# Changing a minibinder against a Coq10 START domain protein

The target is a coenzyme Q-binding protein COQ10 START domain-containing protein from Bacteroidota.

Target sequence: MIYKLERSQFFKCDLEEAWAFFTDPNNLATITPDTLNFKVLDTFDKPEIYEGMIINYHVTPLLGVRLSWKTRIMEVVPHVSFIDNQEKGPYKLWRHKHEFFAEDGGVRVKDTVQYAMPFGILGAVAHKVIVKKKLREIFDYRQDTLEKILNNPKYD

Starting binder sequence: QHHHHLTPKEQAAIRQLIASMQKALLLILEIIAVLAEQLDDDDDDDDDDDDDDDDDDIRRLIKKLIAVAEIMMGLMMYLRQELQQQ

Predicted structure:
């Protein structure tokens, strides 16, 4: 079973500013809830993503258990889109597409996550009872945090 | 990222452990669903019946069962990752 999570958010900034923010892997932890203990393991000489780039994380998405996650950046179209693809991690499938649309007064950023649970029928039940709600909460936090970062004056 | 080399016997034991944990976790998730259904039925009627202490106990039990389920699911995912690195 492949599930989908979609979010769309408008930012009062220009496309280049949004692109720079979302393509800097050092910004991933700042938009992820503290409860996940999200930590980027790699150190980057230049904080800009590129086609084929590997990013390794530790994350505790479920209570008390630290998991490893390896992402490959794919299908980069500068200032238009890119994909975070799980190469190794807790999901059977995790593919996160980021899309950027210039609109009057700013930029619209669309997140499309396609994911699948491991463990067959157990995974489907765990998704219904636990994981779907947790992912919603993570992306709600991300949306609220991005609102503060990209839609507020930087001099506060 | 680190991983341990596992013998075939150790890999088989871990697969059996995961299978046993799957059975236990399915039972826990089923119990959570049954308990949650009891709360939804009460909310629909909403007769101000004030057996709220019983509902609070059920909600507290559900919260604990979810915590156990989360720990078990995380351990199962961890063990799956260890097997995938072989």
């Amino acid at each position: 079973m492949i599930y989908k999570l979609e979010r769309s958010q408008f930012f009062k900034c220009d496309l280049e500013e949004a692109w720079a923010f979302f393509t800097d892997p050092n910004n991933l932890a700042t938009i992820t809830p503290d409860t996940l203990n999200f930590k980027v393991l790699d150190t980057f000489d230049k904080p800009e993503i590129y086609e084929g780039m590997i990013i390794n994380y530790h994350v505790t998405p479920l209570l008390g258990v630290r998991l490893s996650w390896k992402t490959r950046i794919m299908e980069v179209v500068p200032h238009v889109s890119f994909i975070d693809n799980q190469e190794k991690g807790p999901y059977k499938l995790w593919r996160h597409k980021h899309e950027f649309f210039a609109e009057d007064g700013g930029v619209r950023v669309k997140d499309t996550v396609q994911y699948a649970m491991p463990f067959g029928i157990l995974g489907a039940v765990a998704h219904k009872v636990i994981v779907k709600k947790k992912l919603r909460e993570i992306f709600d936090y991300r949306q609220d945090t991005l609102e503060k970062i990209l839609n507020n004056p930087k001099y506060d | 990222q680190h991983h341990h080399h596992l013998t075939p016997k150790e890999q088989a034991a871990i697969r059996q452990l995961i299978a046993s944990m799957q059975k236990a976790l399915l039972l826990i998730l089923e119990i959570i669903a049954v308990l949650a259904e009891q709360l939804d039925d009460d909310d629909d009627d909403d007769d101000d019946d004030d057996d709220d202490d019983d509902d609070d106990d059920i909600r507290r039990l559900i919260k604990k069962l979810i915590a156990v389920a989360e720990i078990m699911m995380g351990l199962m995912m961890y063990l799956r990752q260890e097997l995938q690195q072989q």

All structures here are models, and every effect on binding is a computed estimate that has not been checked by experiment.

## Design 1: G74W

G74W gives a better predicted binder than the start. Gly74, in the binder's second helix, has no side chain and only grazes the target's Leu62, Val65 and Leu67. Tryptophan lays its broad ring against Pro61, Leu62 and Leu67, probably covering nonpolar surface that glycine leaves bare. Neighboring contacts shift, with the binder's Ile71 gaining target Leu62 while Glu70 and Met73 lose it. This becomes the running best.

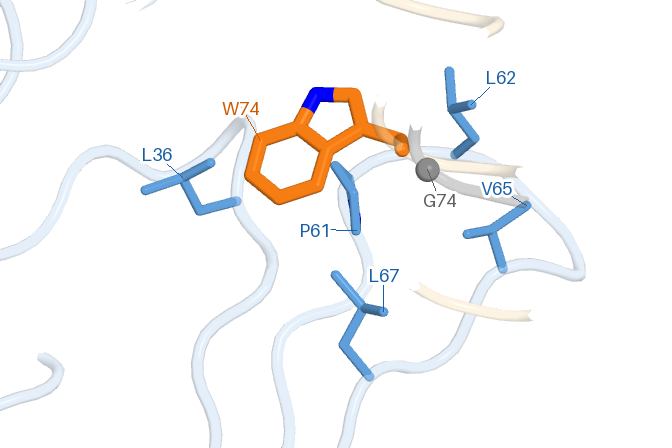
G74W near target Leu36, Pro61, Leu62, Val65 and Leu67, with the old residue gray, the new one orange and target residues blue. The close-ups each come from a single predicted structure, whose polar contacts are dashed; the text follows the consensus of the predictions, so the two can differ.

## Design 2: W74F

W74F is computed to be unfavorable relative to the running best. The smaller ring still meets the target's Pro61 and Leu67 but no longer reaches Leu62, and the binder's Glu70 loses its packing against target Lys134. Aromatic character alone seems insufficient on so broad a patch, and Trp74 stays.

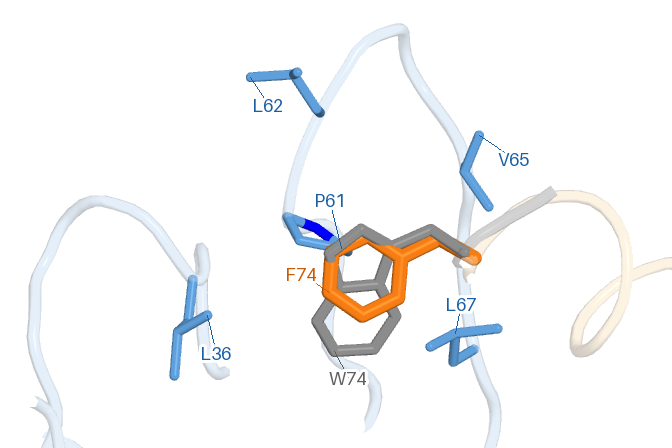
W74F with target Leu36, Pro61, Leu62, Val65 and Leu67.

## Design 3: L26M

L26M is predicted to be advantageous. In the running best, Leu26 of the binder's first helix touches only Leu122 on a target helix. Methionine keeps that contact and also reaches Val125, about a turn further along. Its longer, unbranched side chain plausibly follows this hydrophobic ridge more easily. The running best now carries G74W+L26M.

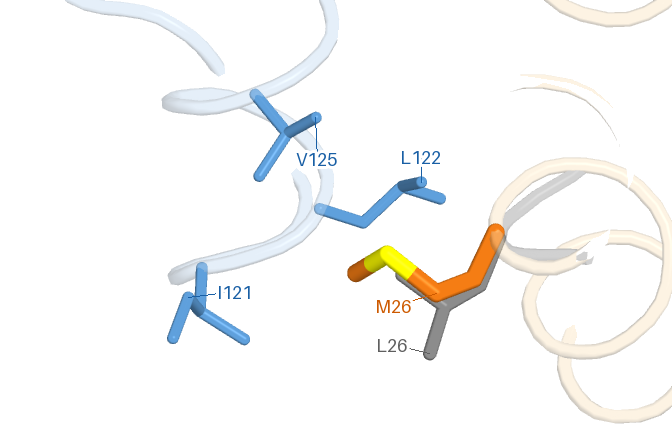
L26M beside target Ile121, Leu122 and Val125.

## Design 4: L75Y

L75Y makes a much poorer predicted binder. Both leucine and tyrosine at this second-helix position rest on Val65 in a target loop. With tyrosine there, however, the binder's Tyr78 loses Val65 and Trp74 loses target Leu36. The bulkier ring may crowd its neighbors without finding any new partner, and Leu75 is retained.

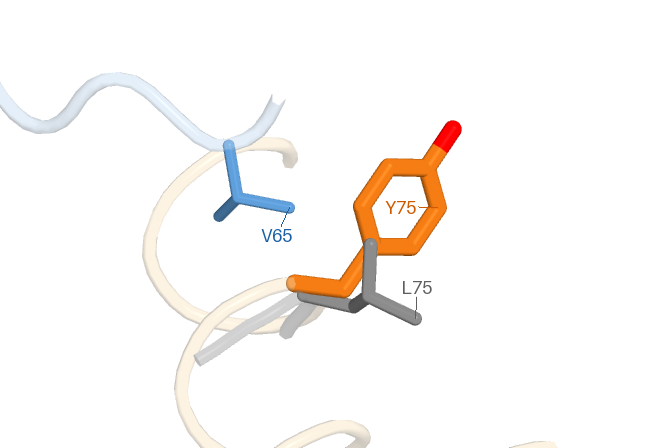
L75Y next to target Val65.

## Design 5: L25Q

L25Q is predicted to be severely damaging. Glutamine at this first-helix position still touches the target's Leu122, as leucine does, and the binder's Trp74 loses target Leu36. The contacts hardly account for so large an effect. A likely cost is putting an amide against a hydrocarbon surface that cannot satisfy its hydrogen bonds. The change is dropped.

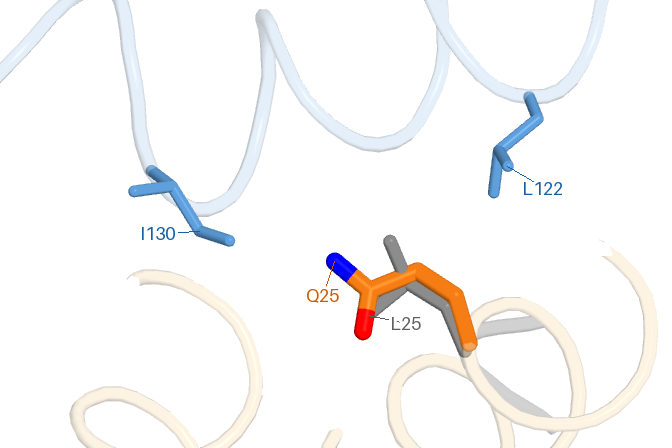
L25Q with target Leu122 and Ile130.

## Design 6: Q81V

Q81V is predicted to be tolerated, performing about like the running best. Gln81, late in the second helix, hydrogen-bonds to the backbone of Ser68 in a target strand. Valine cannot make that bond, but it touches Ser68, Gly89 and Pro90, while the binder's Arg80 gains hydrogen bonds to the backbone of the latter two. These gains may offset the loss.

Trp74 loses target Leu36 here too, so that contact alone is unlikely to explain the preceding setbacks. The running best keeps Gln81.

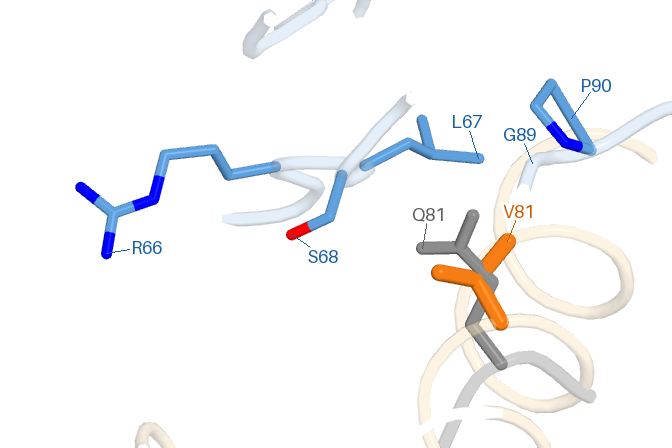
Q81V among target Arg66, Leu67, Ser68, Gly89 and Pro90.

## Design 7: M73K

M73K is computed to be strongly unfavorable. In the running best, Met73 of the second helix leans on the target's Val131. The lysine variant cannot be placed reliably on the target, so its contacts are unknown. Burying a charge in these hydrophobic surroundings would be costly, which is a reasonable guess at the cause. Met73 remains.

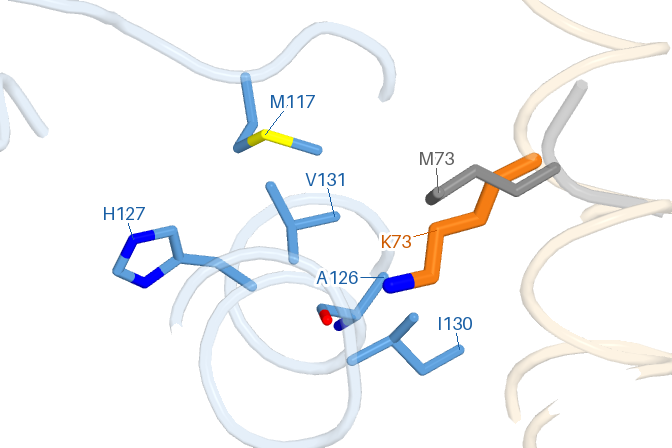
M73K, laid onto the earlier design's pose, with target Met117, Ala126, His127, Ile130 and Val131.

## Design 8: L75G

L75G yields a poorer predicted binder and is set aside. Without a side chain, position 75 scarcely meets the target's Val65. The first helix also loosens, with Met26, Leu29 and Ile32 losing target Val125, Ala126 and Val129, respectively. Glycine both removes packing and tends to destabilize helices. Together with the tyrosine result, this suggests that a medium-sized hydrophobic residue fits best.

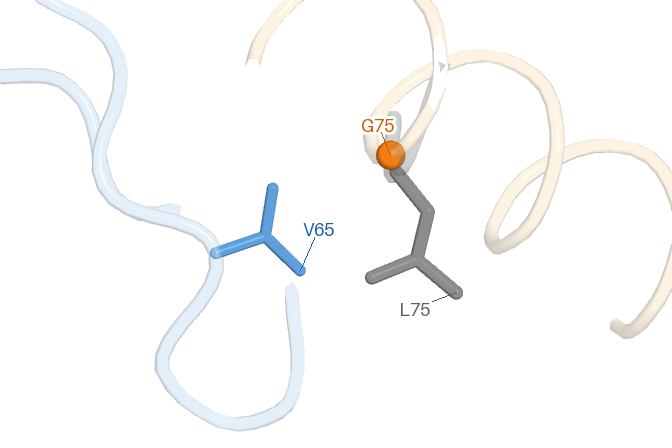
L75G beside target Val65.

## Design 9: Y78D

Y78D is predicted to be very damaging. Tyr78, about a turn beyond Leu75, shares the job of covering the target's Val65. Aspartate gives up that contact and only brushes Arg66 and Leu67, with no salt bridge to the arginine. Trp74 again loses target Leu36. A short, charged side chain is probably a poor substitute for a ring over this nonpolar spot, and Tyr78 stays.

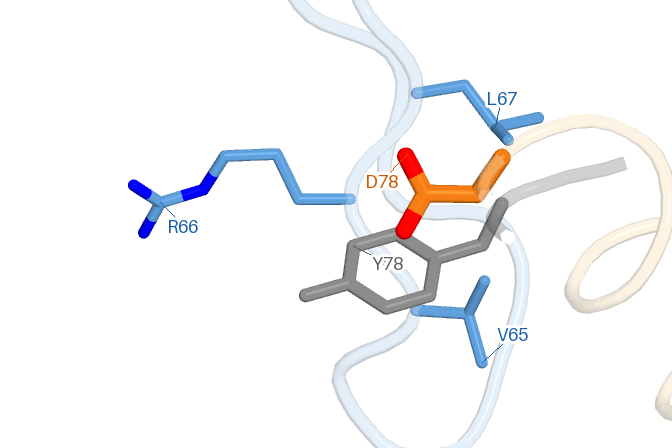
Y78D with target Val65, Arg66 and Leu67.

## Design 10: L25P+Y78R+R80K

L25P+Y78R+R80K is a far poorer predicted binder. In the running best, Leu25 meets target Leu122, Tyr78 meets Val65, and Arg80 lies along Pro118 and Phe119. The variant has no trustworthy bound arrangement to compare with this. Proline could disrupt the first helix and arginine brings charge to a hydrophobic contact, but the blame cannot be divided among the three changes. None is kept.

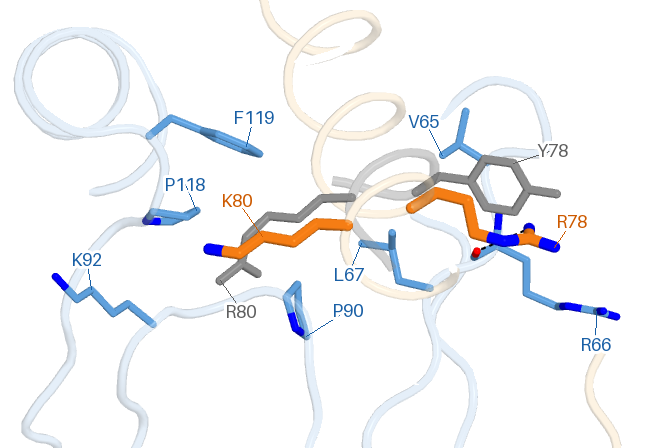
R80K and Y78R with target Val65, Arg66, Leu67, Pro90, Lys92, Pro118 and Phe119.

## Design 11: Q81N

Q81N is computed to be essentially neutral. The shorter amide preserves the hydrogen bond to the target's Ser68 backbone and adds contact with Leu67. The binder's Arg80 and Gln84 gain hydrogen bonds to the backbone of target Gly89, while Ile32 loses Val129 and Trp74 loses Leu36. As with valine, this end of the interface seems able to rearrange at little cost. The running best is unchanged.

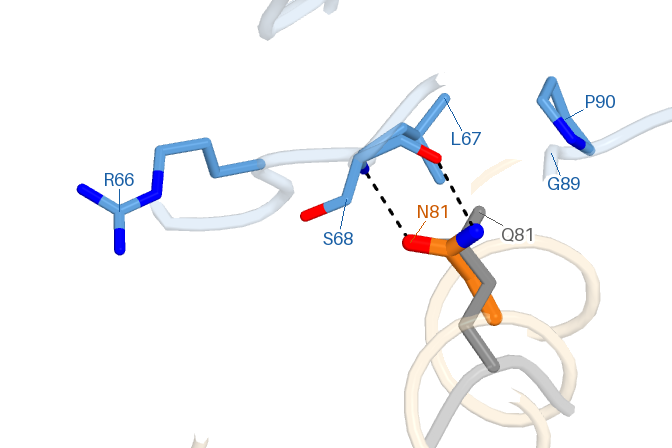
Q81N among target Arg66, Leu67, Ser68, Gly89 and Pro90.

## Design 12: L25F+I32F+Q81E

L25F+I32F+Q81E is computed to be unfavorable. Phe25 extends beyond the target's Leu122 to Ala126 and Ile130, and Glu81 keeps the Ser68 backbone bond while adding Leu67 and Gly89. On the other hand, Phe32 has no lasting partner where isoleucine touched Val129, and the binder's Met26 and Leu29 lose Val125 and Ala126.

The new rings may unseat the first helix, although no single change is isolated. Added contacts evidently do not guarantee a better prediction, and all three changes are discarded.

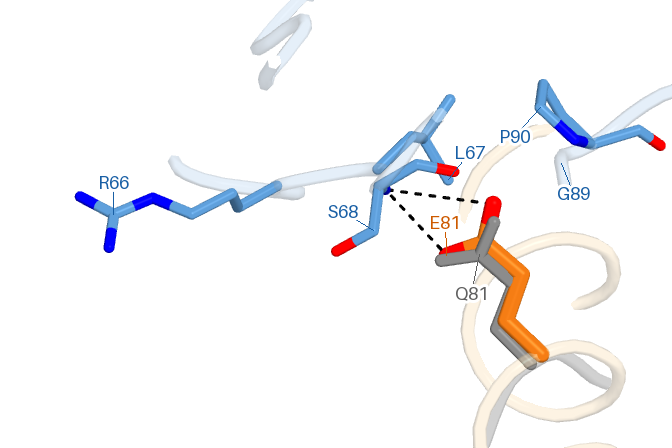
Q81E with target Arg66, Leu67, Ser68, Gly89 and Pro90.

## Design 13: M73V

M73V is predicted to be damaging, though less so than lysine at this position. Valine loses methionine's contact with the target's Val131 and only skims Ala126 and Ile130. It is suitably nonpolar but probably too short, and its branching next to the backbone is less comfortable in a helix. The running best keeps Met73.

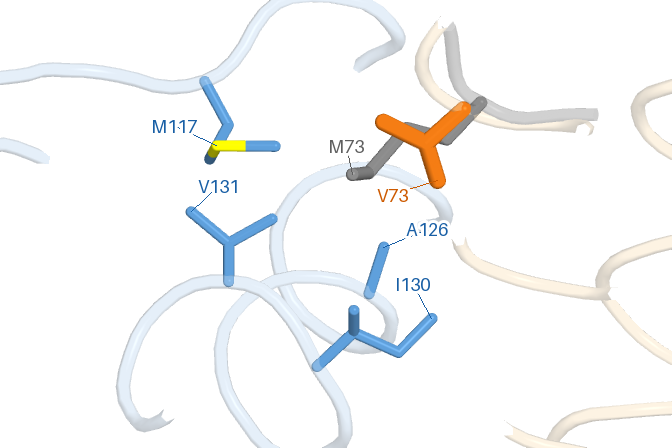
M73V near target Met117, Ala126, Ile130 and Val131.

## Design 14: E70Q

E70Q produces a much poorer predicted binder. Glu70, in the second helix, lies against the target's Ile130 and forms a salt bridge with Lys134. Glutamine keeps Ile130 but loses the lysine altogether, and Trp74 loses Leu36. Because the two side chains are nearly the same shape, the result points to the negative charge as the important feature. Glu70 is retained.

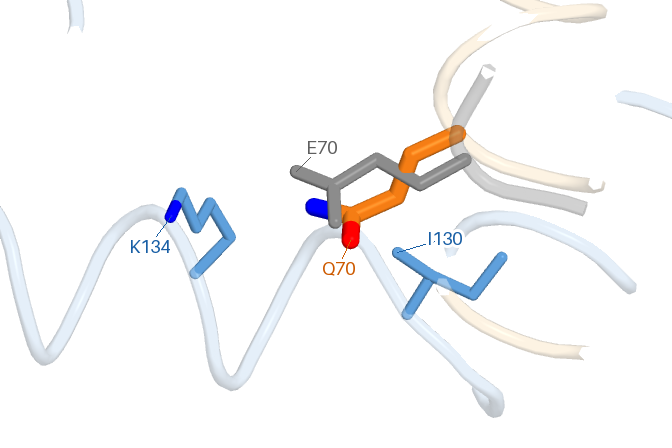
E70Q facing target Ile130 and Lys134.

## Design 15: W74F+L75R+Y78D

W74F+L75R+Y78D is computed to be highly unfavorable. Phe74 holds the target's Pro61 and Leu67 and trades Leu36 for Leu62. Arg75 still touches Val65 and adds a hydrogen bond to the Gly64 backbone, while Asp78 replaces tyrosine's packing on Val65 with only glancing contact along the loop.

W74F and Y78D are each predicted to be damaging alone. The new hydrogen bond does not rescue them, and the effect of L75R itself is unknown. The running best stands.

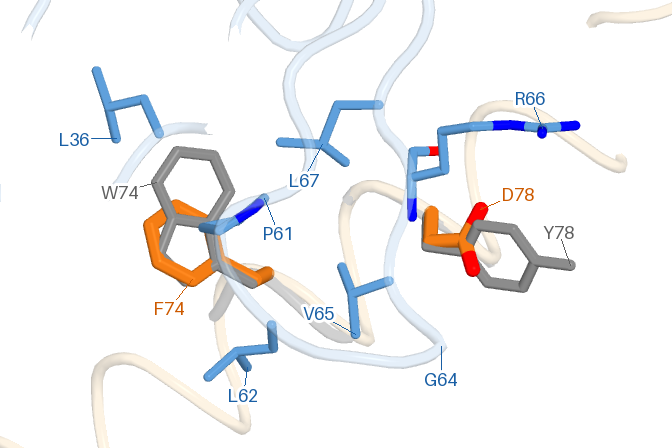
W74F and Y78D with target Leu36, Pro61, Leu62, Gly64, Val65, Arg66 and Leu67.

## Design 16: M73L+R80Q+Q85D

M73L+R80Q+Q85D is predicted to be advantageous. Leu73 meets the target's Phe119 where methionine met Val131, so the position keeps a hydrophobic partner, as it scarcely does with valine. Gln80 holds on to Phe119 but gives up arginine's contact with Pro118. Near the end of the second helix, Gln85 has no persistent target contact, whereas Asp85 forms a salt bridge with target Lys88.

The new ion pair is an attractive explanation, and removing a positive charge nearby could also help, but no variant separates the three changes. All are carried forward.

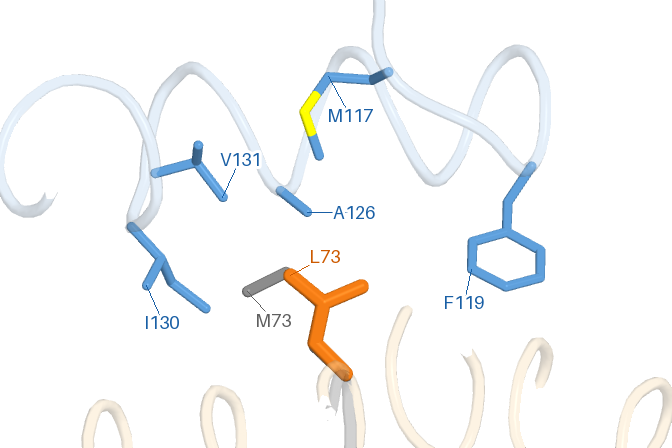
M73L with target Met117, Phe119, Ala126, Ile130 and Val131.

## The final design and what the target asks for

The best design overall is G74W+L26M+M73L+R80Q+Q85D. It is a far better predicted binder than the start, and its interface is modeled with confidence.

Final binder sequence: QHHHHLTPKEQAAIRQLIASMQKALMLILEIIAVLAEQLDDDDDDDDDDDDDDDDDDIRRLIKKLIAVAEIMLWLMMYLQQELQDQ

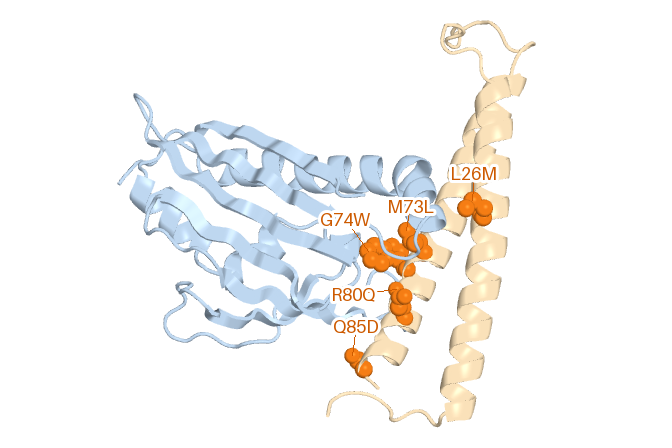
The whole final complex, with the target pale blue, the binder pale orange and side chains that differ from the start as orange spheres.

The predictions favor a largely hydrophobic face spread over both binder helices. On the first, Leu25, Met26, Leu29 and Ile32 follow the target helix from Ile121 to Ile130, with methionine preferred to leucine at 26. On the second, a large tryptophan at 74 covers target Leu36, Pro61 and Leu67, while a medium-sized Leu75 and aromatic Tyr78 share Val65. Position 73 appears to need a nonpolar side chain with the reach of methionine or leucine. Met76 and Met77, never varied, add packing around target Pro118 and Phe119.

Around this core, the models favor acidic residues facing target lysines. The case is strong for Glu70 with Lys134, and only suggestive for Asp85 with Lys88. Position 81 is permissive, accepting glutamine, asparagine or valine. The predictions argue against polar or charged replacements within the hydrophobic face, as at 25, 73 and 78, against shrinking 74, against either glycine or tyrosine at 75, and against neutralizing Glu70.